# Designing a nanobody against UPF0102 protein HHL21_05305

The target, UPF0102 protein HHL21_05305 from the Telluria group: MWPLRLSAKQQEGRIGEQEALTYLQQRGLELVETNFNCKAGEIDLIMRERDTLVFVEVRKRSGKLKGAAADSITPAKKRRVICAAQLYLSRFPRMPECRIDVVTIDGDALEWLPNAIEM

The starting nanobody, numbered sequentially rather than by an antibody scheme: QLQLVESGGGLVQPGGSLRLSCEASGSTISIYSVAWYRQAPGKQRELVAWIFSDGGTFYADSVKGRFTISRDNAKNTVYLQMNSLRPEDTAIYYCAALRFSSGRFTRHWGKGTPVTVSS

Modelled complex:
């Protein structure tokens, strides 16, 4: 593999996370942590809106939509986000107010979907 | 409503073993992720081990290879087998049950069981 070359998907993923971060900060959310990872899962951005902790899954596509369901998160990815959020929440002696949001980026179109992961 | 009662703590010499139990009542434990935490005097409560509702596990690096978390849903109980105990493992051990449902995280704490590792 060429060490100087990232795949288009890898480069778009990092760009998309920065775009989502900037967008959310402009709307008054504060950054808490980026790229929280554990063996059970991962969270792209952890933000705060006032007293609410906001776990953010960022999705950016490689210039083409994969159909109408492209905005849906797979059950496996949803589980990984929920598991990672639970592990992150383990650090709080009292459960904070929190939610899971999704940010989708399709070319230049960014859509912020508050509370988009529900069971 | 879910209630959790820990047992099995006590005084043990270094190198010894203990098995902690977290028995649930009021609801089935099978729908929860369950974790063991510990808190030494003057220190923050820390995550020790985690078992998700689907059976996946997670261990803090300080206990990996020495501790084993398991669940027995028929007995509505989660266990922590602690082997090769060290003085640094001295703490009050708490179990907690976590669930994500309808966009909301909930957590239930047990009252704790003390473990002392000393000659």
């Amino acid at each position: 593999m060429w060490p100087l070359r990232l795949s288009a998907k890898q480069q778009e993923g990092r760009i998309g996370e920065q775009e989502a971060l900037t967008y959310l900060q402009q709307r008054g959310l504060e950054l808490v942590e980026t790229n929280f990872n554990c063996k059970a899962g991962e969270i792209d951005l952890i933000m705060r809106e006032r007293d609410t902790l906001v776990f953010v899954e960022v999705r950016k596509r490689s210039g083409k939509l994969k159909g109408a369901a492209a905005d849906s998160i797979t059950p496996a990815k949803k589980r990984r986000v929920i598991c990672a959020a639970q592990l992150y929440l383990s650090r709080f002696p009292r459960m904070p107010e929190c939610r899971i949001d999704v940010v989708t980026i399709d070319g230049d179109a960014l859509e912020w979907l508050p509370n988009a992961i529900e069971m | 409503q879910l209630q959790l009662v820990e047992s099995g703590g006590g005084l043990v010499q270094p190198g010894g073993s203990l098995r902690l139990s977290c028995e649930a009542s009021g609801s089935t434990i099978s729908i929860y992720s369950v974790a063991w935490y510990r808190q030494a005097p003057g220190k923050q409560r820390e995550l020790v081990a985690w078992i998700f509702s689907d059976g996946g596990t997670f261990y803090a690096d300080s206990v990996k290879g020495r501790f084993t978390i398991s669940r027995d849903n028929a007995k509505n109980t989660v266990y922590l087998q602690m082997n090769s105990l060290r003085p640094e493992d001295t703490a009050i051990y708490y179990c907690a049950a976590l669930r994500f449902s309808s966009g909301r995280f909930t957590r239930h704490w047990g009252k704790g069981t003390p473990v002392t590792v000393s000659s």

All structures and binding effects described here came from computation, not measurement.

1. S102→I + F105→K appeared highly detrimental to predicted binding. In the starting design, the binder's CDR3 residue F105 nestled among target A85, Q86, L89, M95, C98 and I100, while its S102 only grazed target M119. The variant could not be placed reliably on the target. Putting a charged lysine into that largely nonpolar pocket was the likelier problem, though the two substitutions were not tested separately.

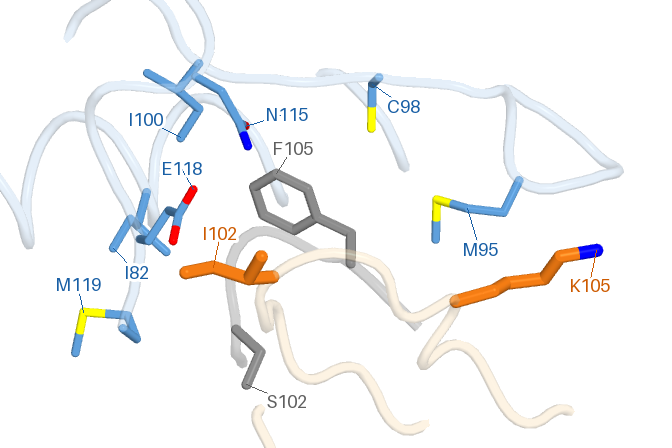
F105→K + S102→I overlaid on the parent's pose, with old side chains gray, new ones orange, and target residues including M95, C98, I100 and M119 blue. In every panel, a dashed line is a polar contact in that particular model; only those that persist from model to model count as bonds in the text.

2. There was reason to expect that R99→K + F105→H made binding much weaker. Binder R99, also in CDR3, had only brushed target Q86, and lysine preserved its charge. Histidine kept a ring at binder position 105, but a smaller, more polar one that may have suited the pocket poorly. No dependable model of the complex emerged, and the starting design remained the parent.

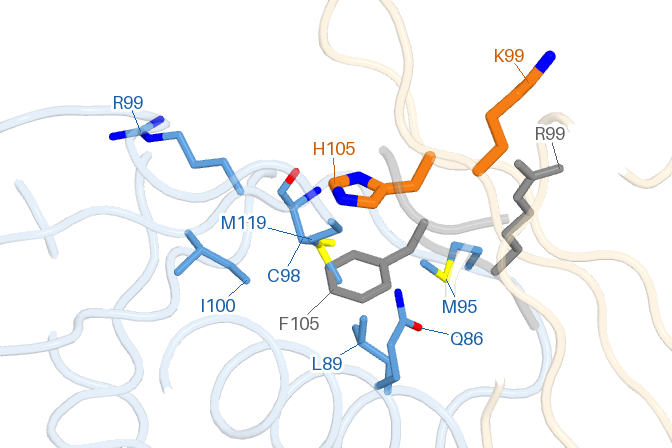
F105→H + R99→K beside target Q86, L89, M95, C98 and I100.

3. S33→H + R107→F was worth a look, because it severely impaired computed binding. The binder's CDR3 residue R107 had hydrogen-bonded to the backbone of target L89 and F92 and rested against M95, whereas its CDR1 residue S33 scarcely reached target Q86. A phenylalanine side chain cannot donate hydrogen bonds, which may explain the loss, although the variant's own contacts were too uncertain to read.

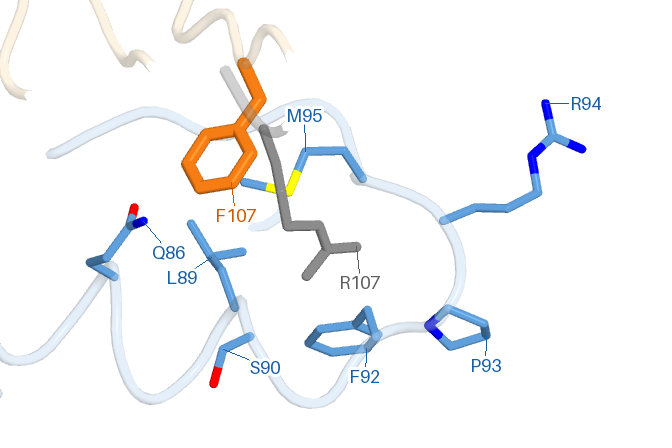
R107→F beside target L89, F92, P93 and M95.

4. For the W50→H + F100→I variant, predicted binding deteriorated sharply, and no convincing arrangement was found. Binder W50 in CDR2 had lain against target Q86 and L87 on a helix, and binder F100 in CDR3 against target I82, I100, I117, E118 and M119. Both replacements were smaller, so either could have left nonpolar surface uncovered.

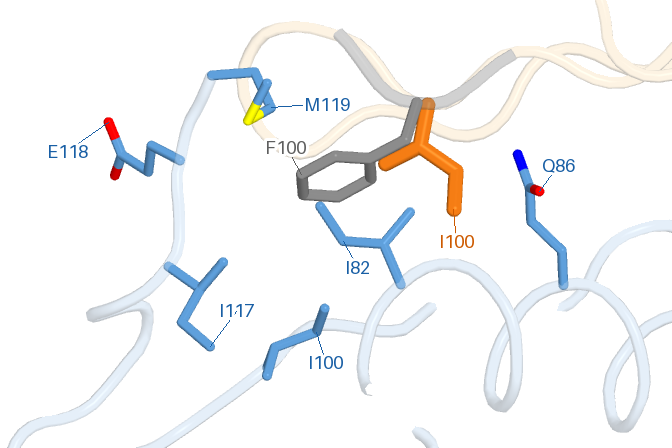
F100→I overlaid on the parent's pose, near target I82, I100, I117 and M119.

5. Think of R99→G + F100→Y as a large upgrade to predicted binding. Binder Y100 kept the ring's packing against target I82, I100 and M119 and added a hydrogen bond to the backbone of I117. Binder G99, like the arginine before it, hardly touched target Q86. Elsewhere, the binder's framework residue Y37 gained a hydrogen bond to the backbone of target S90, binder W50 settled against that serine, and binder L47 lost contact with target L87. The tyrosine hydroxyl offered a plausible explanation, but glycine might also have let the loop sit better. Both substitutions were carried forward in the new parent.

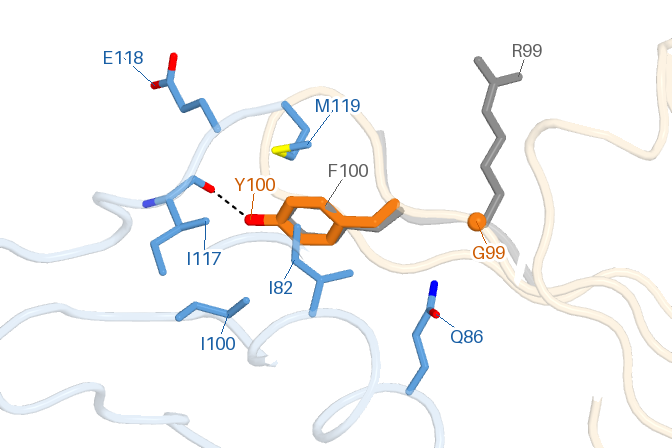
F100→Y + R99→G among target I82, Q86, I100, I117 and M119.

6. In the F105→L + T106→M variant, modelled recognition of the target was far poorer than in the parent, with no trustworthy placement. Binder F105 had occupied its pocket, which now also included target F55, while binder T106 merely skimmed target M95. Leucine is nonpolar too, so the result hinted that the pocket needed the size and flat shape of a ring, though methionine could have contributed.

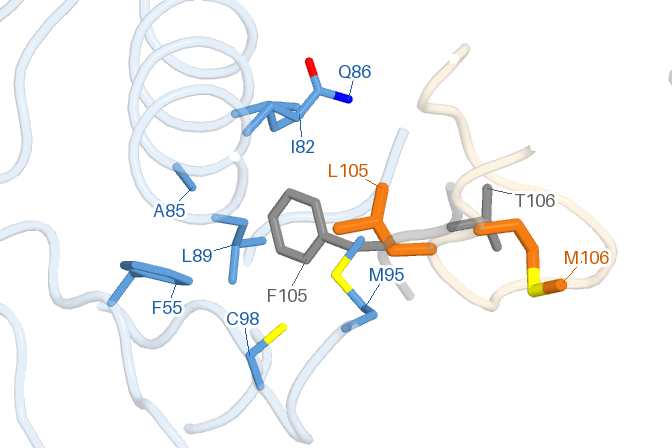
F105→L + T106→M overlaid on the parent's pose, near target F55, A85, L89 and M95.

7. T106→W + R107→N appeared strongly detrimental to computed binding. The parent's R107 had hydrogen-bonded to the backbone of target L89, F92 and P93, where the helix gives way to a loop. Binder N107 simply leaned on target M95, which W106 barely reached. Binder Y37 also lost its bond to target S90, although binder R45 gained one to the backbone of target P93. Asparagine was presumably too short to replace arginine's reach to several carbonyls.

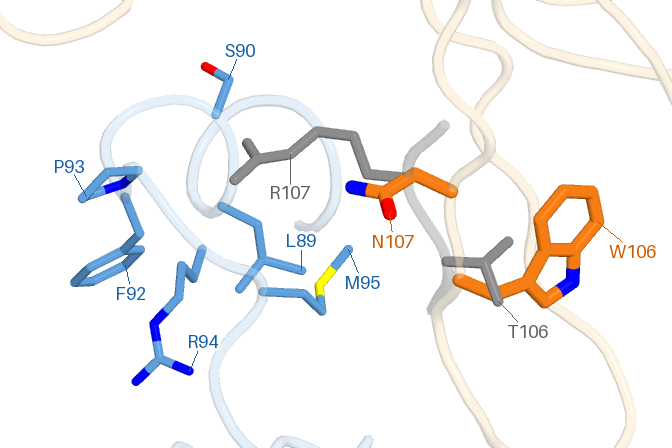
R107→N + T106→W beside target L89, F92, P93 and M95.

8. There was reason to expect that Y100→F + R107→I made binding far weaker. The pair removed the binder's tyrosine hydroxyl near target I117 and its guanidinium group near target L89, F92 and P93, and the resulting complex was uncertain. Because F100 had supported a bound structure in the starting design, suspicion fell more heavily on losing arginine.

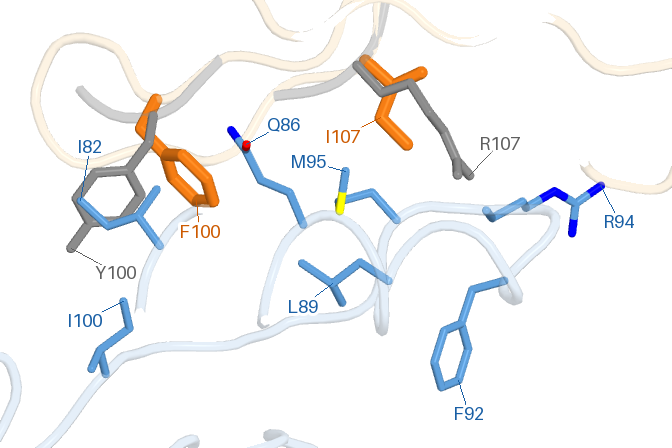
Y100→F + R107→I overlaid on the parent's pose, near target I82, L89, F92 and I100.

9. L98→D + R107→Y deserved a look, because it greatly impaired predicted binding. Binder L98 in CDR3 had made only glancing contact with target Q86, and aspartate introduced a charge there. Tyrosine at binder position 107 could donate one hydrogen bond where arginine had offered several. Either change might have hurt, and there was no reliable structure to distinguish them.

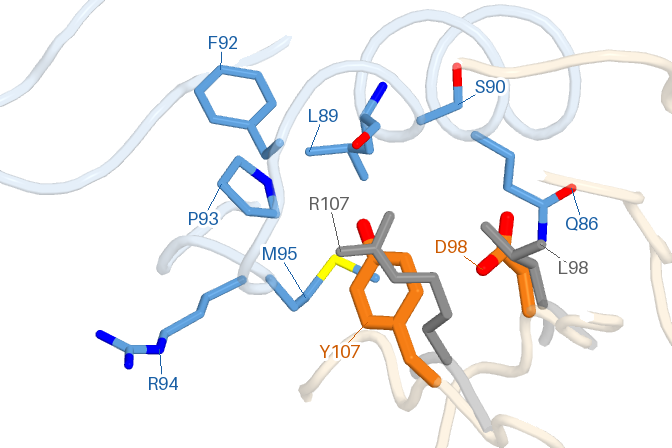
R107→Y + L98→D overlaid on the parent's pose, near target Q86, L89, F92 and P93.

10. For the Y100→L + G103→S variant, computed binding deteriorated markedly. Binder L100 retained only target I82, giving up I100, M119 and the bond to I117. The binder also lost the hydrogen bond from S33 to target Q86 and the contacts of Y37 and W50 with target S90. In exchange, binder S103 pressed against target N115, which glycine had just brushed, and hydrogen-bonded to target E118. Binder F58 reached target K39, and binder R104 formed a salt bridge with target E97. These additions apparently could not repay the losses.

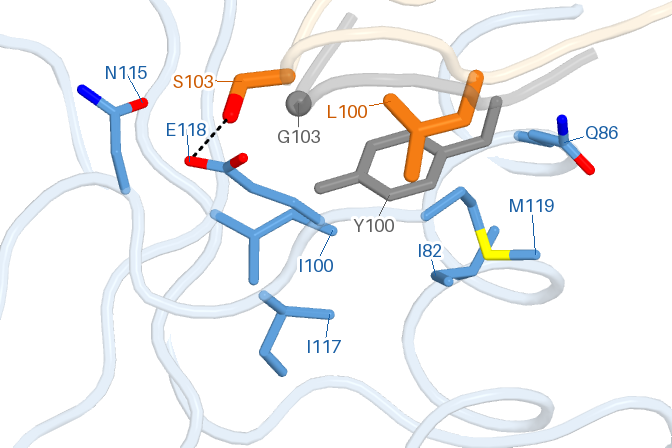
Y100→L + G103→S among target I82, N115, I117, E118 and M119.

11. Think of F58→V + Y100→L as a large downgrade to predicted binding. Binder V58 in CDR2 still touched target L87, as phenylalanine had. Binder L100 met target I82, E118 and M119, but again missed target I100 and the bond to I117. The salt bridge from binder R104 to target E97 reappeared, while binder K64 came close to the similarly charged target K39. Two poor leucine variants together suggested that tyrosine mattered.

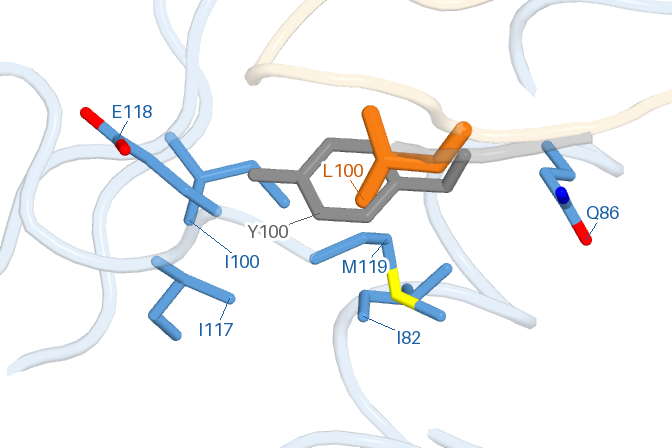
Y100→L among target I82, I100, I117, E118 and M119.

12. In the F105→W + T106→F variant, predicted recognition was much poorer than in the parent. Tryptophan kept binder position 105 aromatic, but its double ring may have been too bulky for the space between target A85, L89, M95 and C98. The binder also gained bulk at position 106, previously almost clear of the target. Without a credible bound structure, crowding remained a guess.

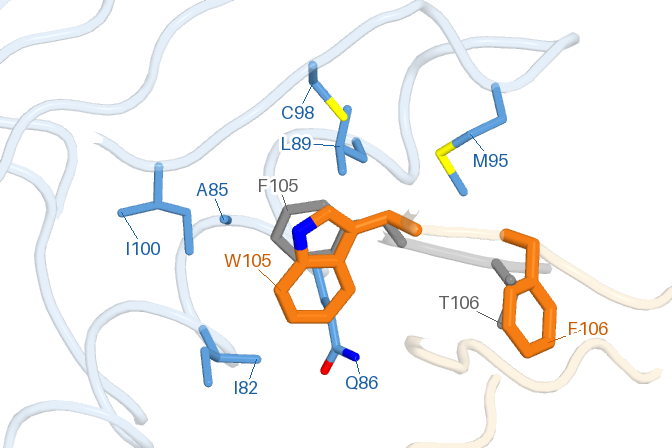
F105→W + T106→F overlaid on the parent's pose, near target A85, L89, M95 and C98.

13. Y100→R + F105→Q appeared very detrimental to modelled binding and left the binder's placement unresolved. Both CDR3 rings had covered nonpolar target residues, including I82, L89 and I100. Charged and polar side chains are costly to pull out of water, which probably made them poor replacements here.

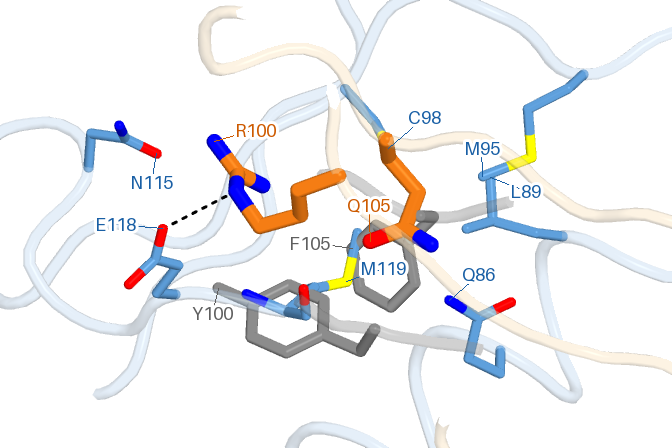
F105→Q + Y100→R near target Q86, L89, M95, E118 and M119.

14. There was reason to expect that Y100→T + G103→Q made binding much weaker. Threonine has a hydroxyl, but probably could neither reach the backbone of target I117 nor cover I82 and M119 as tyrosine had. Glutamine added a side chain where binder G103 had scarcely met target N115. The model was too uncertain to show what either did.

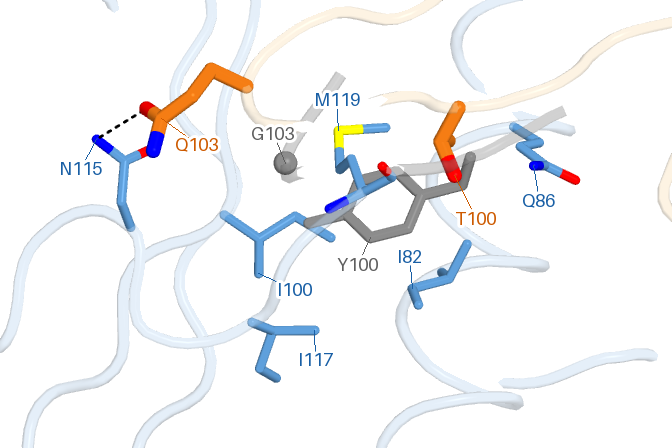
Y100→T + G103→Q near target I82, N115, I117 and M119.

15. D54→T + L98→I was worth a look, because it improved predicted binding. In CDR2, binder T54 rested against target R79, which aspartate had hardly touched despite its opposite charge. Binder I98 turned leucine's marginal contact with target Q86 into packing and a backbone hydrogen bond. Both new side chains branch at the β-carbon and may have steadied the local structure, but neither could be credited alone. This variant became the parent.

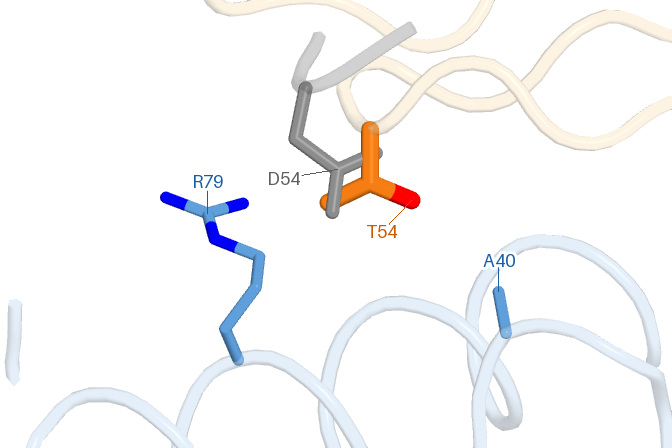
D54→T beside target A40 and R79.

16. For the F52→L + F105→Y variant, computed binding deteriorated steeply, and no reliable complex emerged. Binder F52 in CDR2 had covered target C38, A40, C83 and L87, a patch that leucine may have filled less well. At binder position 105, the added hydroxyl may have found neither room nor a partner in the pocket. Either substitution could have been responsible.

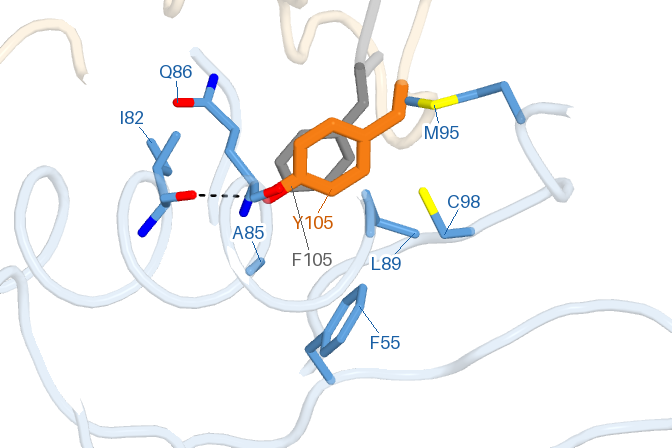
F105→Y among target F55, A85, L89, M95 and C98.

The best design overall carried D54→T + L98→I + R99→G + F100→Y. It was predicted to bind far better than the starting nanobody, and its interface was modelled with confidence.

Its sequence: QLQLVESGGGLVQPGGSLRLSCEASGSTISIYSVAWYRQAPGKQRELVAWIFSTGGTFYADSVKGRFTISRDNAKNTVYLQMNSLRPEDTAIYYCAAIGYSSGRFTRHWGKGTPVTVSS

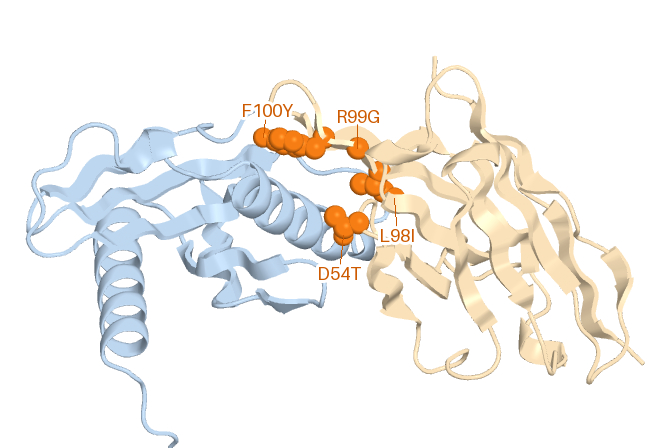
The whole final complex, with the target pale blue, the binder pale orange and the side chains that differ from the start as orange spheres.

The predictions favored a binder built around three CDR3 side chains: phenylalanine at 105 for the nonpolar pocket around target L89, M95 and C98; tyrosine at 100 to cover target I82, I100 and M119 while bonding to the I117 backbone; and arginine at 107 to reach the backbone of target F92 and P93. Along the target helix from R79 to S90, they favored aromatic packing from binder W50, F52 and F58, with hydrogen bonds from binder S33 and Y37. Binder G99 was favored together with Y100, and T54 together with I98.

The predictions argued against changing size or polarity at binder position 105, dropping the ring at 100, or putting a short, aliphatic or aromatic side chain at 107. Extra contacts elsewhere, even a salt bridge, did not make up for losses at these anchors. Because every variant carried two substitutions, these preferences remained inferences, best supported where several variants agreed.